Side-chain replacements in a minibinder against competence protein F

The starting design was an 88-residue minibinder modeled against the phosphoribosyltransferase domain of bacterial competence protein F. It lay across a mostly helical surface, which it met with its first strand and two helices.

Target sequence: MFHDFLNLLYPRLCYICGTDLLKNEQVVCTSCLHDLPVTNYHLDNDNPVKKVFYGRVPVVDATALLHFRKKAAVQQLIHELKYRGKEEIGVFFGRWLGAELSESEKFTGVDLVIPVPLHPSKLKERGYNQVTRFGQEIAHSLNAEFSEEILIKTTATKTQTLKDRISRWGKIEETLRLQQPHKAEGKHILLVDDLVTTGATLEACAHKLLEIPKTSISIATMAITD

Starting design: RARRFLKEGAFLALFSKYRRSYDEARRAGLSDDDAERLRAELEAKLRRIRSALASVPSDSVFIDEDGSGELIRDPSGAVIGRFSLSSS

Backbone model:
Amino acid sequence: MFHDFLNLLYPRLCYICGTDLLKNEQVVCTSCLHDLPVTNYHLDNDNPVKKVFYGRVPVVDATALLHFRKKAAVQQLIHELKYRGKEEIGVFFGRWLGAELSESEKFTGVDLVIPVPLHPSKLKERGYNQVTRFGQEIAHSLNAEFSEEILIKTTATKTQTLKDRISRWGKIEETLRLQQPHKAEGKHILLVDDLVTTGATLEACAHKLLEIPKTSISIATMAITD
Amino acid sequence: RARRFLKEGAFLALFSKYRRSYDEARRAGLSDDDAERLRAELEAKLRRIRSALASVPSDSVFIDEDGSGELIRDPSGAVIGRFSLSSS
């Protein structure tokens, strides 16, 4: 009796269409899953994600799981993950992409998965980094290490520079830093993020990691914009 | 050696493979009626895959391929299901 009442209050719903999920379904129903805009870019040696980084970052390989469109299912899922605490969506995407990459010889050489870091102030505000579970599940699928401690974001130094005066008029600048870089030396790193647009964030992260001796970079995201 | 998956990862790996075959058939000029039938068959197959995976108490399974399709095994090596897009 109380169990039936609680199910009325807290149903398991598809994040896309709102239908009741079957016992064996998670995150999305089977019909919505079928309609998700898959890229299959992990199968393509010269795909749009790699092309974002041509001439900018020497990537070994790059992929994204889904196409992103504004006001569509993928945006809705990423929004729930990023702003509504629905970390099971990150697990879902990570298990999915991790399974695809584990079947690809292009990614089986990955040693270490590193997420694009979230600034500590945003982490405190949000309570989690939206790509943590995504990266963890990919690392598990690839039998690779996972680290959030090597590449970090910090507040830019407030020095006597011209940048200090500019920061008072705008947002505080964020700086990428390496921590314990010896743990990544000689490794093929998979850098992961939720969405690739211009690639500027991923480019900055990749260049920072490439300062570590004998590293190589591949990139994987939940989605790519057209 | 056999490919190990978490159960949800195994399900999604098979979905990806079968979705690619469905997409190829659509591009090759499959009629709307035939595409709707193939989609219905795929969704039914995905439900059977979920049911087979749910019967295994372990969190992990193995997927092998042969000429007839994909074979799903539990950690003991027991076959829990055989699936392909081209066969029911």

The binder's first helix ran past target Leu33, His34, Phe92 and Trp96. Its first strand reached target Glu103 and His140, and its second helix faced target Asn24, Thr30, Ser31 and Asp35. All structures and binding effects described here were computed, and none was tested experimentally. Each mutant was made from the current lead, initially the starting design, and compared with it. Replacements always refer to binder residues.

1. Leu46→Phe + Arg50→Lys altered the second helix, where Leu46 rested on target Thr30, and Arg50 lay against target Asn24 and Glu25, hydrogen bonding to the Asn24 backbone. The pair was predicted to weaken binding greatly. Phe46 only grazed Thr30, while Lys50 retained contact with Asn24 alone and lost the hydrogen bond. Keeping the positive charge evidently did not preserve arginine's interactions, although either replacement could have caused the loss.

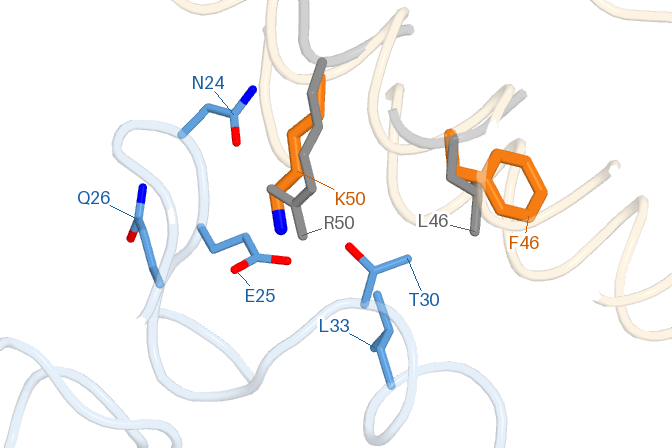
Arg50→Lys + Leu46→Phe near target Asn24, Glu25 and Thr30, with old side chains in gray, new ones in orange and target residues in blue. These views use one predicted model apiece and draw its polar contacts as dashes; the text goes by what most predictions agree on, which may be fewer bonds.

2. In Lys17→Arg + Glu43→Leu, the first-helix lysine had no persistent partner, and the second-helix glutamate lay against target Thr30 and Ser31. The result was a predicted gain, and this mutant became the current lead. Arg17 formed a salt bridge with target Glu103, and Leu43 added target His34 to the glutamate's contacts. The new charge pair and extra nonpolar packing may both have helped, outweighing the loss of binder Arg19's packing against His34 and binder Arg39's bond to the Ser31 backbone.

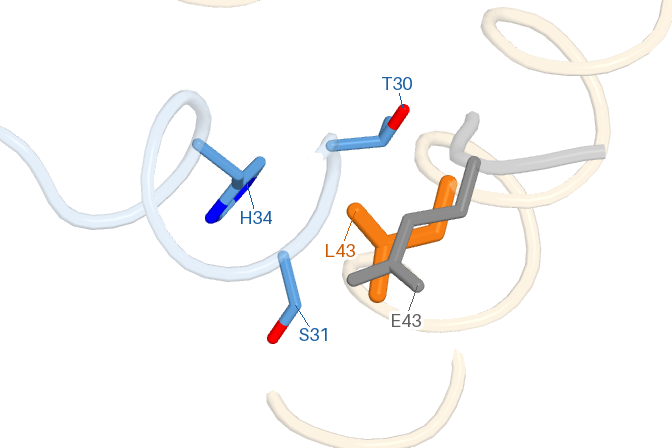
Glu43→Leu beside target Thr30, Ser31 and His34.

3. Glu8→Asp + Ser16→Tyr changed two first-helix residues. Glu8 touched target Arg95, and Ser16 hydrogen bonded to target Trp96 and Glu100. A large predicted loss followed, and the binder could not be placed reliably. Tyrosine may have been too bulky for the serine's site, and aspartate may have fallen short of Arg95.

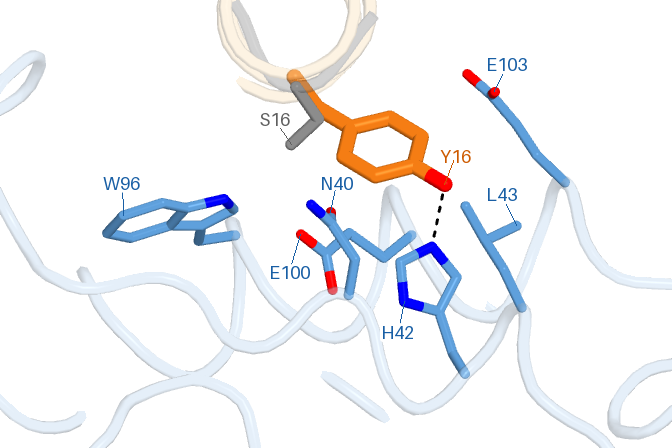
Ser16→Tyr among target Asn40, Trp96 and Glu100.

4. Leu12→Glu + Arg19→Asp put acids into the first helix. Leu12 sat against target Phe92, Arg95 and Trp96, while Arg19 touched target Val38 and bonded to the backbone of target His34 and Leu36. The mutant was predicted to destabilize the complex severely, and its orientation was uncertain. Burying a charge among aromatic rings is generally costly, and aspartate cannot supply the hydrogen bonds that arginine donates to backbone carbonyls.

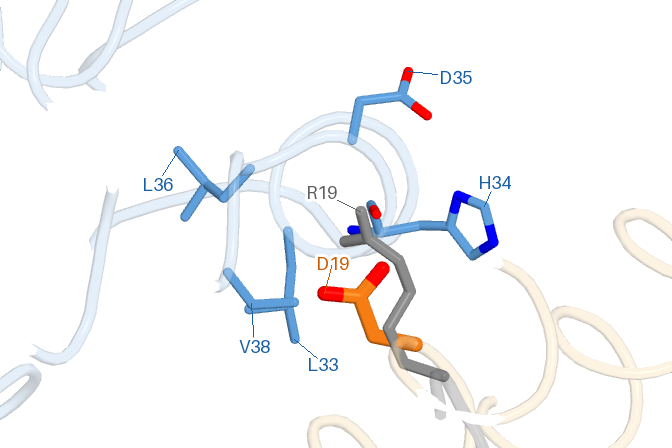
Arg19→Asp near target His34, Leu36 and Val38, with the mutant superimposed on the current lead's pose.

5. Arg3→Asn + Leu12→Ile replaced a first-strand arginine, which touched target Glu103 and bonded to the target Ser102 backbone, and the leucine beside target Phe92, Arg95 and Trp96. Binding was predicted to weaken sharply. Asn3 had no lasting contact, Ile12 exchanged Phe92 for target Ala99, and binder Ser16 lost its bond to Trp96. Asparagine was probably too short, and isoleucine's branching near the backbone may have kept it from Phe92.

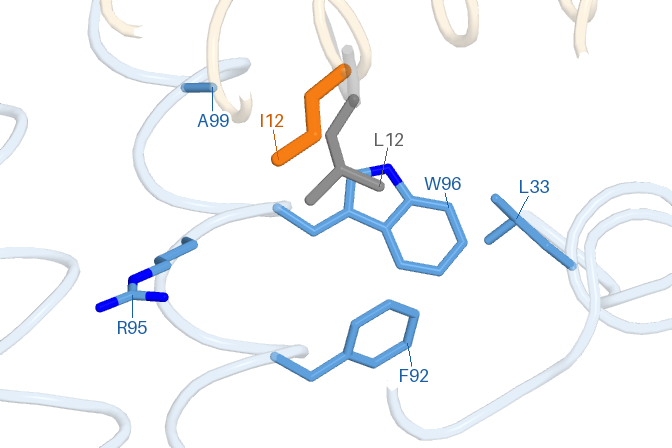
Leu12→Ile among target Phe92, Arg95, Trp96 and Ala99.

6. Leu12→Lys + Phe15→Ala changed neighbors on one helical face, both touching target Trp96. Leu12 also met target Phe92 and Arg95, and Phe15 met target Leu33 and His34. The predicted loss was large, with no dependable binding geometry. Lysine would bring a positive charge close to Arg95, and alanine would leave most of the ring's space empty.

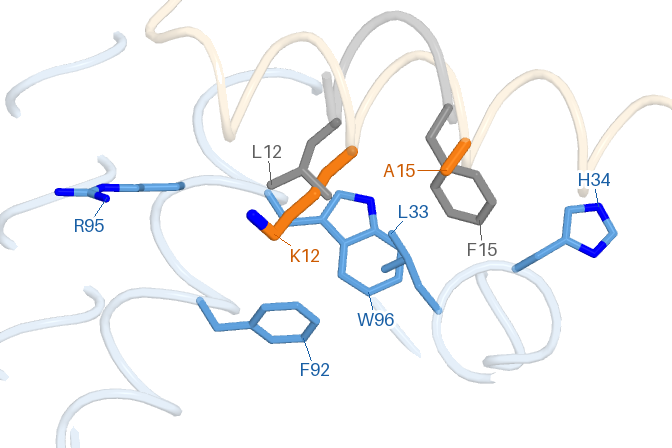
Leu12→Lys + Phe15→Ala facing target Leu33, His34, Phe92, Arg95 and Trp96.

7. Phe15→Val + Arg39→Leu removed the ring lying against target Leu33, His34 and Trp96, and a second-helix arginine that touched His34, bonded to target Ser31 and paired with target Asp35. This was predicted to destabilize the complex considerably. Val15 no longer reached His34, and Leu39 kept only its His34 contact. New backbone hydrogen bonds from the binder to target Trp96 and Asn40 apparently could not offset the reduced packing and missing polar interactions.

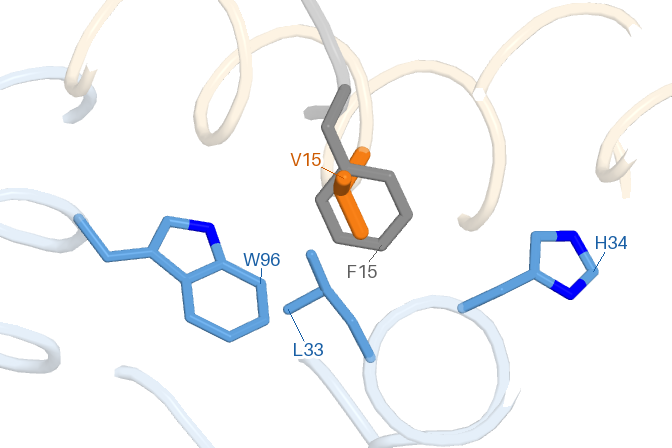
Phe15→Val beside target Leu33, His34 and Trp96.

8. Ala13→Glu + Phe15→Ile involved a first-helix alanine that skimmed target Ala99 and Glu103, and the ring against target Leu33, His34 and Trp96. The outcome was a large predicted loss, and the binder's position was unresolved. Glu13 may have been repelled by the nearby target acids, while isoleucine offered less packing surface than phenylalanine.

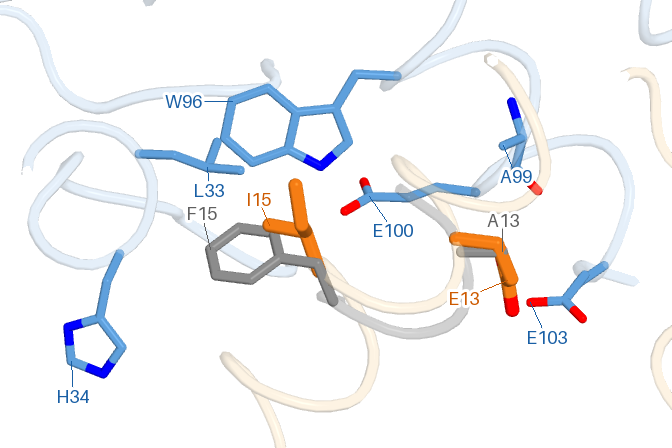
Phe15→Ile + Ala13→Glu near target His34, Trp96, Glu100 and Glu103, overlaid on the current lead's pose.

9. Ser16→Asn + Arg50→Asn replaced two hydrogen-bonding residues. Ser16 bonded to target Trp96 and Glu100, while Arg50 touched target Glu25 and bonded to the target Asn24 backbone and, in this lead, target Thr30. The pair was predicted to weaken binding markedly. Asn16 retained the bond to Trp96 but not to Glu100, and Asn50 merely rested against Asn24. Asparagine seemed to reproduce neither serine's compact geometry nor arginine's reach.

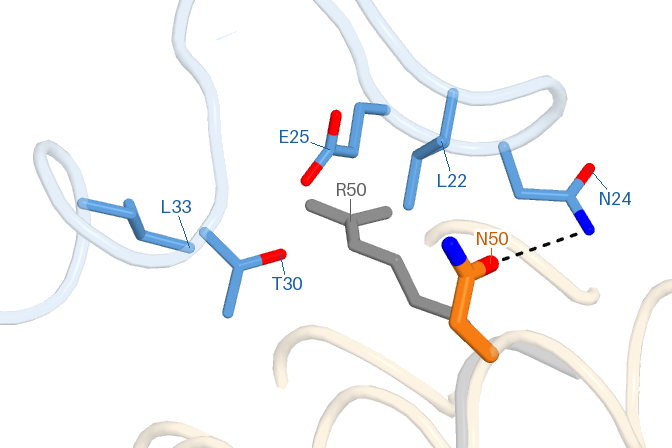
Arg50→Asn near target Asn24, Glu25 and Thr30.

10. Phe5→Tyr + Leu12→Lys modified a first-strand ring touching target Glu103 and the leucine against target Phe92, Arg95 and Trp96. Severe destabilization of the complex was predicted, and no trustworthy arrangement emerged. The resemblance to mutant 6 suggested that Lys12 suited this largely nonpolar site poorly, though the tyrosine's effect could not be separated.

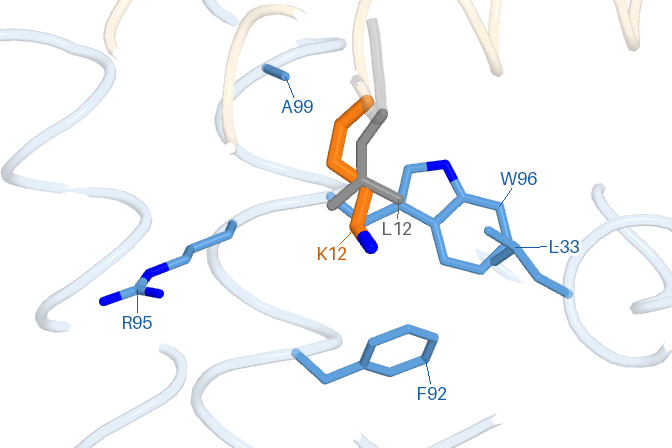
Leu12→Lys among target Phe92, Arg95 and Trp96.

11. Leu12→Pro + Phe15→Gly exchanged the two residues that together covered target Leu33, His34, Phe92, Arg95 and Trp96. There was a predicted loss. Pro12 touched Leu33 and Trp96, with a backbone bond to the latter, whereas Gly15 had no stable contact. Binder Arg19 lost its bonds to the target backbone, and binder Glu8 and Ser16 gained bonds to target Gln26 and Asn40. This rearrangement may explain why two residues unfavorable to helices cost less than several milder changes.

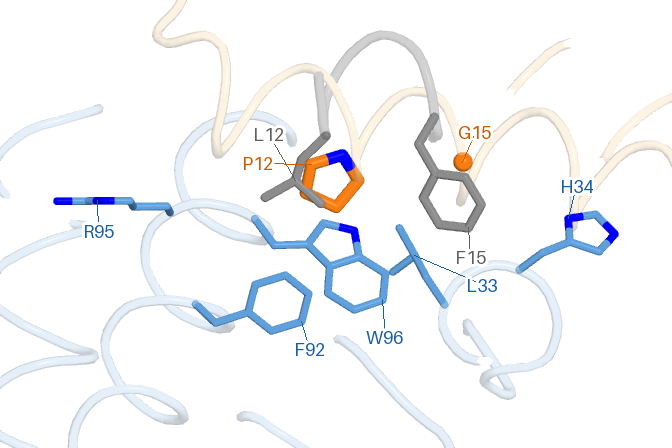
Leu12→Pro + Phe15→Gly facing target Leu33, His34, Phe92 and Trp96.

12. Leu6→Val + Phe15→Leu shrank a first-strand residue resting on target His140 and the ring against target Leu33, His34 and Trp96. The mutant was predicted to weaken binding. Val6 only brushed His140, and Leu15 lost His34, although binder Arg19 regained contact with that histidine. Both side chains stayed hydrophobic, so their size and shape probably mattered.

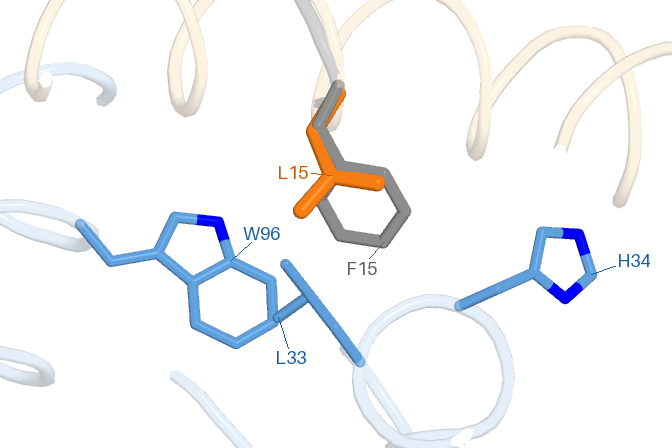
Leu15, replacing Phe15, beside target Leu33, His34 and Trp96.

13. Leu12→Phe + Asp23→Leu changed the leucine against target Phe92, Arg95 and Trp96, and a first-helix aspartate at the fringe of target Val38 and Asn40. Together they were predicted to destabilize the complex. Each new residue kept its predecessor's partners, and binder Arg3 gained a salt bridge with target Glu103, so the contacts did not explain the loss.

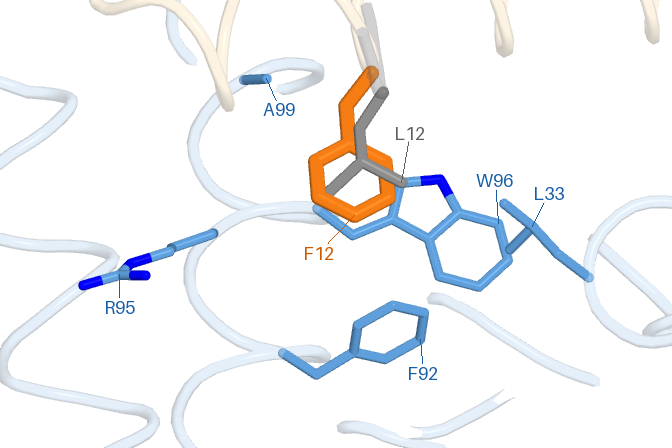
Leu12→Phe among target Leu33, Phe92, Arg95 and Trp96.

14. Leu12→Phe + Ala52→Leu paired the same replacement beside target Phe92, Arg95 and Trp96 with one at a second-helix alanine that had no regular target partner. This combination was predicted to strengthen binding and became the current lead. Phe12 added target Leu33 to the leucine's contacts, perhaps filling the site more completely, while Leu52 remained out of contact. Because mutant 13 also carried Phe12, the accompanying replacement evidently mattered, and the ring alone could not be credited.

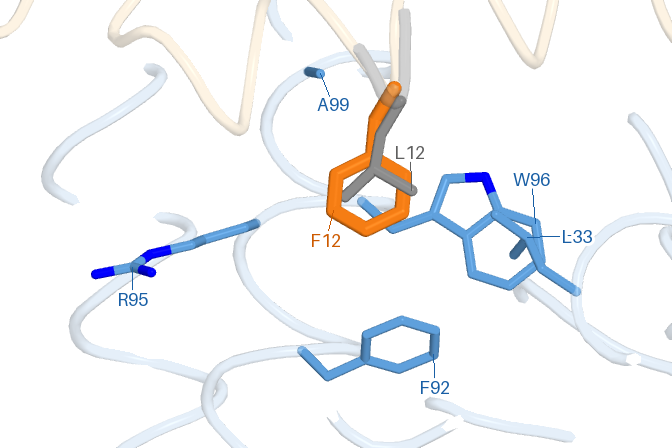
Leu12→Phe facing target Leu33, Phe92, Arg95 and Trp96.

15. Ser60→Asp + Phe62→Tyr lay in the second strand, where neither original residue engaged the target consistently. Predicted binding was essentially unchanged, and the current lead was retained. The new residues also stayed clear of the target, which probably explained the indifference.

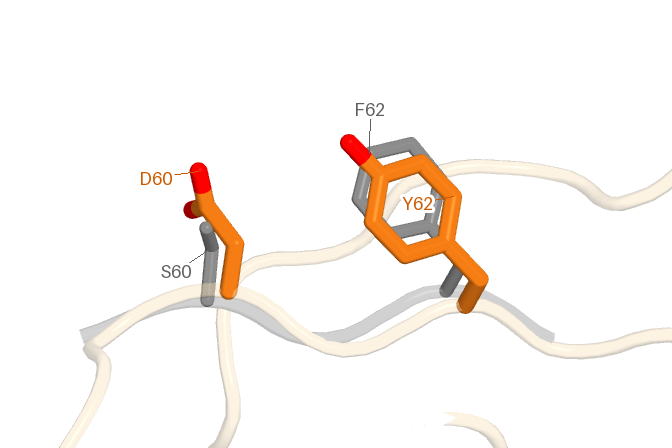
Ser60→Asp + Phe62→Tyr, with no target residue near enough to be drawn.

16. Arg3→Tyr + Arg19→Asp removed two arginines bonded to the target backbone, the first at Ser102 and the second at His34 and Leu36. A large predicted loss resulted. Tyr3 had only marginal contact with target Glu103, as did Asp19 with target His34 and Val38. In keeping with mutants 4 and 5, these sites appeared to favor long, flexible hydrogen-bond donors.

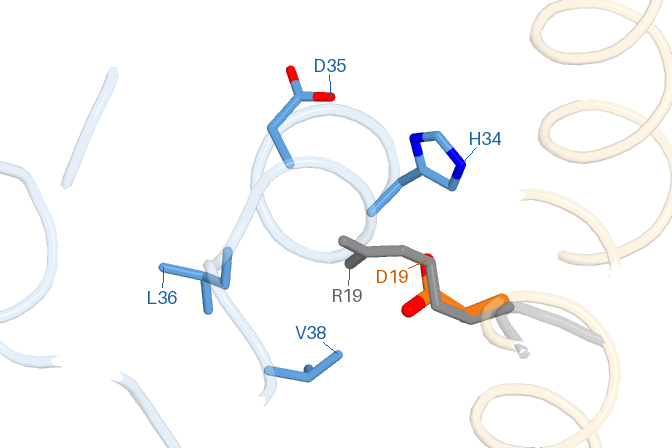
Arg19→Asp near target His34, Asp35, Leu36 and Val38.

17. Phe12→Ile + Arg39→Lys replaced the ring against target Leu33, Phe92, Arg95 and Trp96, and the arginine engaging target Ser31, His34 and Asp35. The pair was predicted to weaken binding greatly. Lys39 kept the Asp35 salt bridge but lost the Ser31 bond. Ile12 gave up Leu33 and Phe92 for target Ala99, echoing mutant 5, and several first-strand contacts disappeared. A poorer fit at position 12 may have shifted the binder.

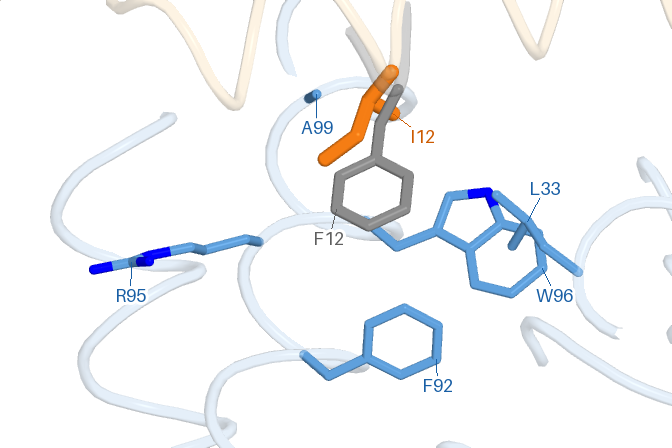
Phe12→Ile among target Leu33, Phe92, Trp96 and Ala99.

18. Phe12→Trp + Arg20→Ile enlarged the ring against target Leu33, Phe92, Arg95 and Trp96, and replaced a first-helix arginine that bonded to target Asn40 and touched target Leu43. The outcome was a predicted loss. Trp12 added target Ala99, while Ile20 retained only target Leu43. Binder Asp23 picked up a bond to Asn40, but binder Ser16 lost its bond to Trp96 and binder Leu6 left target His140. The larger ring may have displaced its neighbors, though the missing arginine could equally have been responsible.

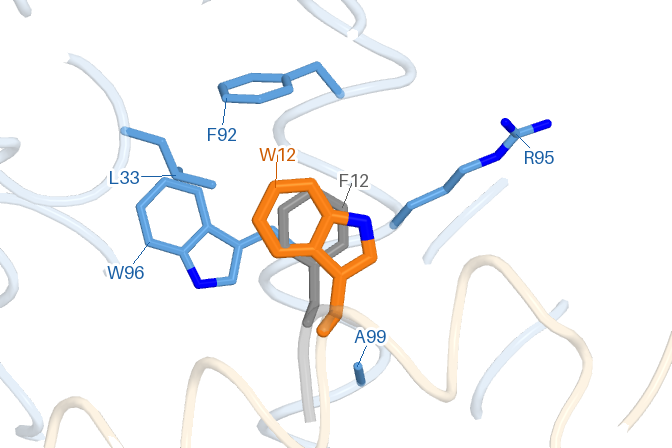
Phe12→Trp among target Leu33, Phe92, Arg95, Trp96 and Ala99.

The best design overall was mutant 14, which carried Leu12→Phe + Lys17→Arg + Glu43→Leu + Ala52→Leu. It was predicted to bind more strongly than the starting design, and its interface was modeled with confidence.

Final design: RARRFLKEGAFFALFSRYRRSYDEARRAGLSDDDAERLRAELLAKLRRIRSLLASVPSDSVFIDEDGSGELIRDPSGAVIGRFSLSSS

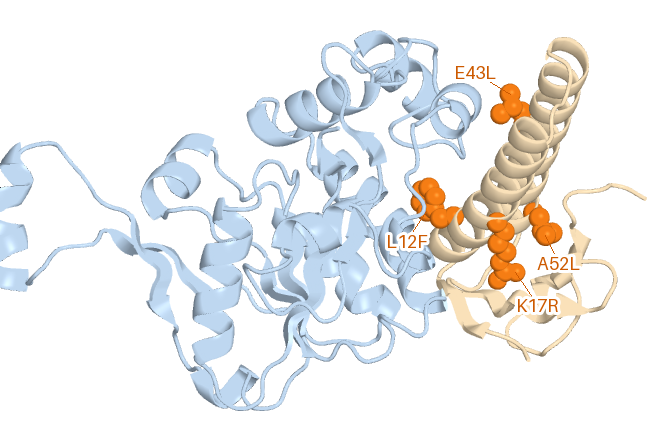
The final complex, with the target in pale blue, the binder in pale orange and side chains that differ from the start as orange spheres.

Because replacements came in pairs, preferences at single positions remained inferences. The predictions favored a hydrophobic center, with phenylalanine or leucine at binder position 12 and phenylalanine at 15, covering target Leu33, His34, Phe92 and Trp96. Beside it they favored a small serine at 16, bonded to target Trp96 and Glu100. Leucines suited binder position 6, against target His140, and positions 43 and 46, against target Thr30.

Around this center, the predictions favored arginines. Those at binder positions 3, 19 and 50 reached the target backbone, that at 20 bonded to target Asn40, and those at 17 and 39 paired with target Glu103 and Asp35. Predicted losses accompanied charged or β-branched residues at 12, anything smaller than phenylalanine at 15, larger residues at 16, and every substitute tried for an interface arginine, including lysine.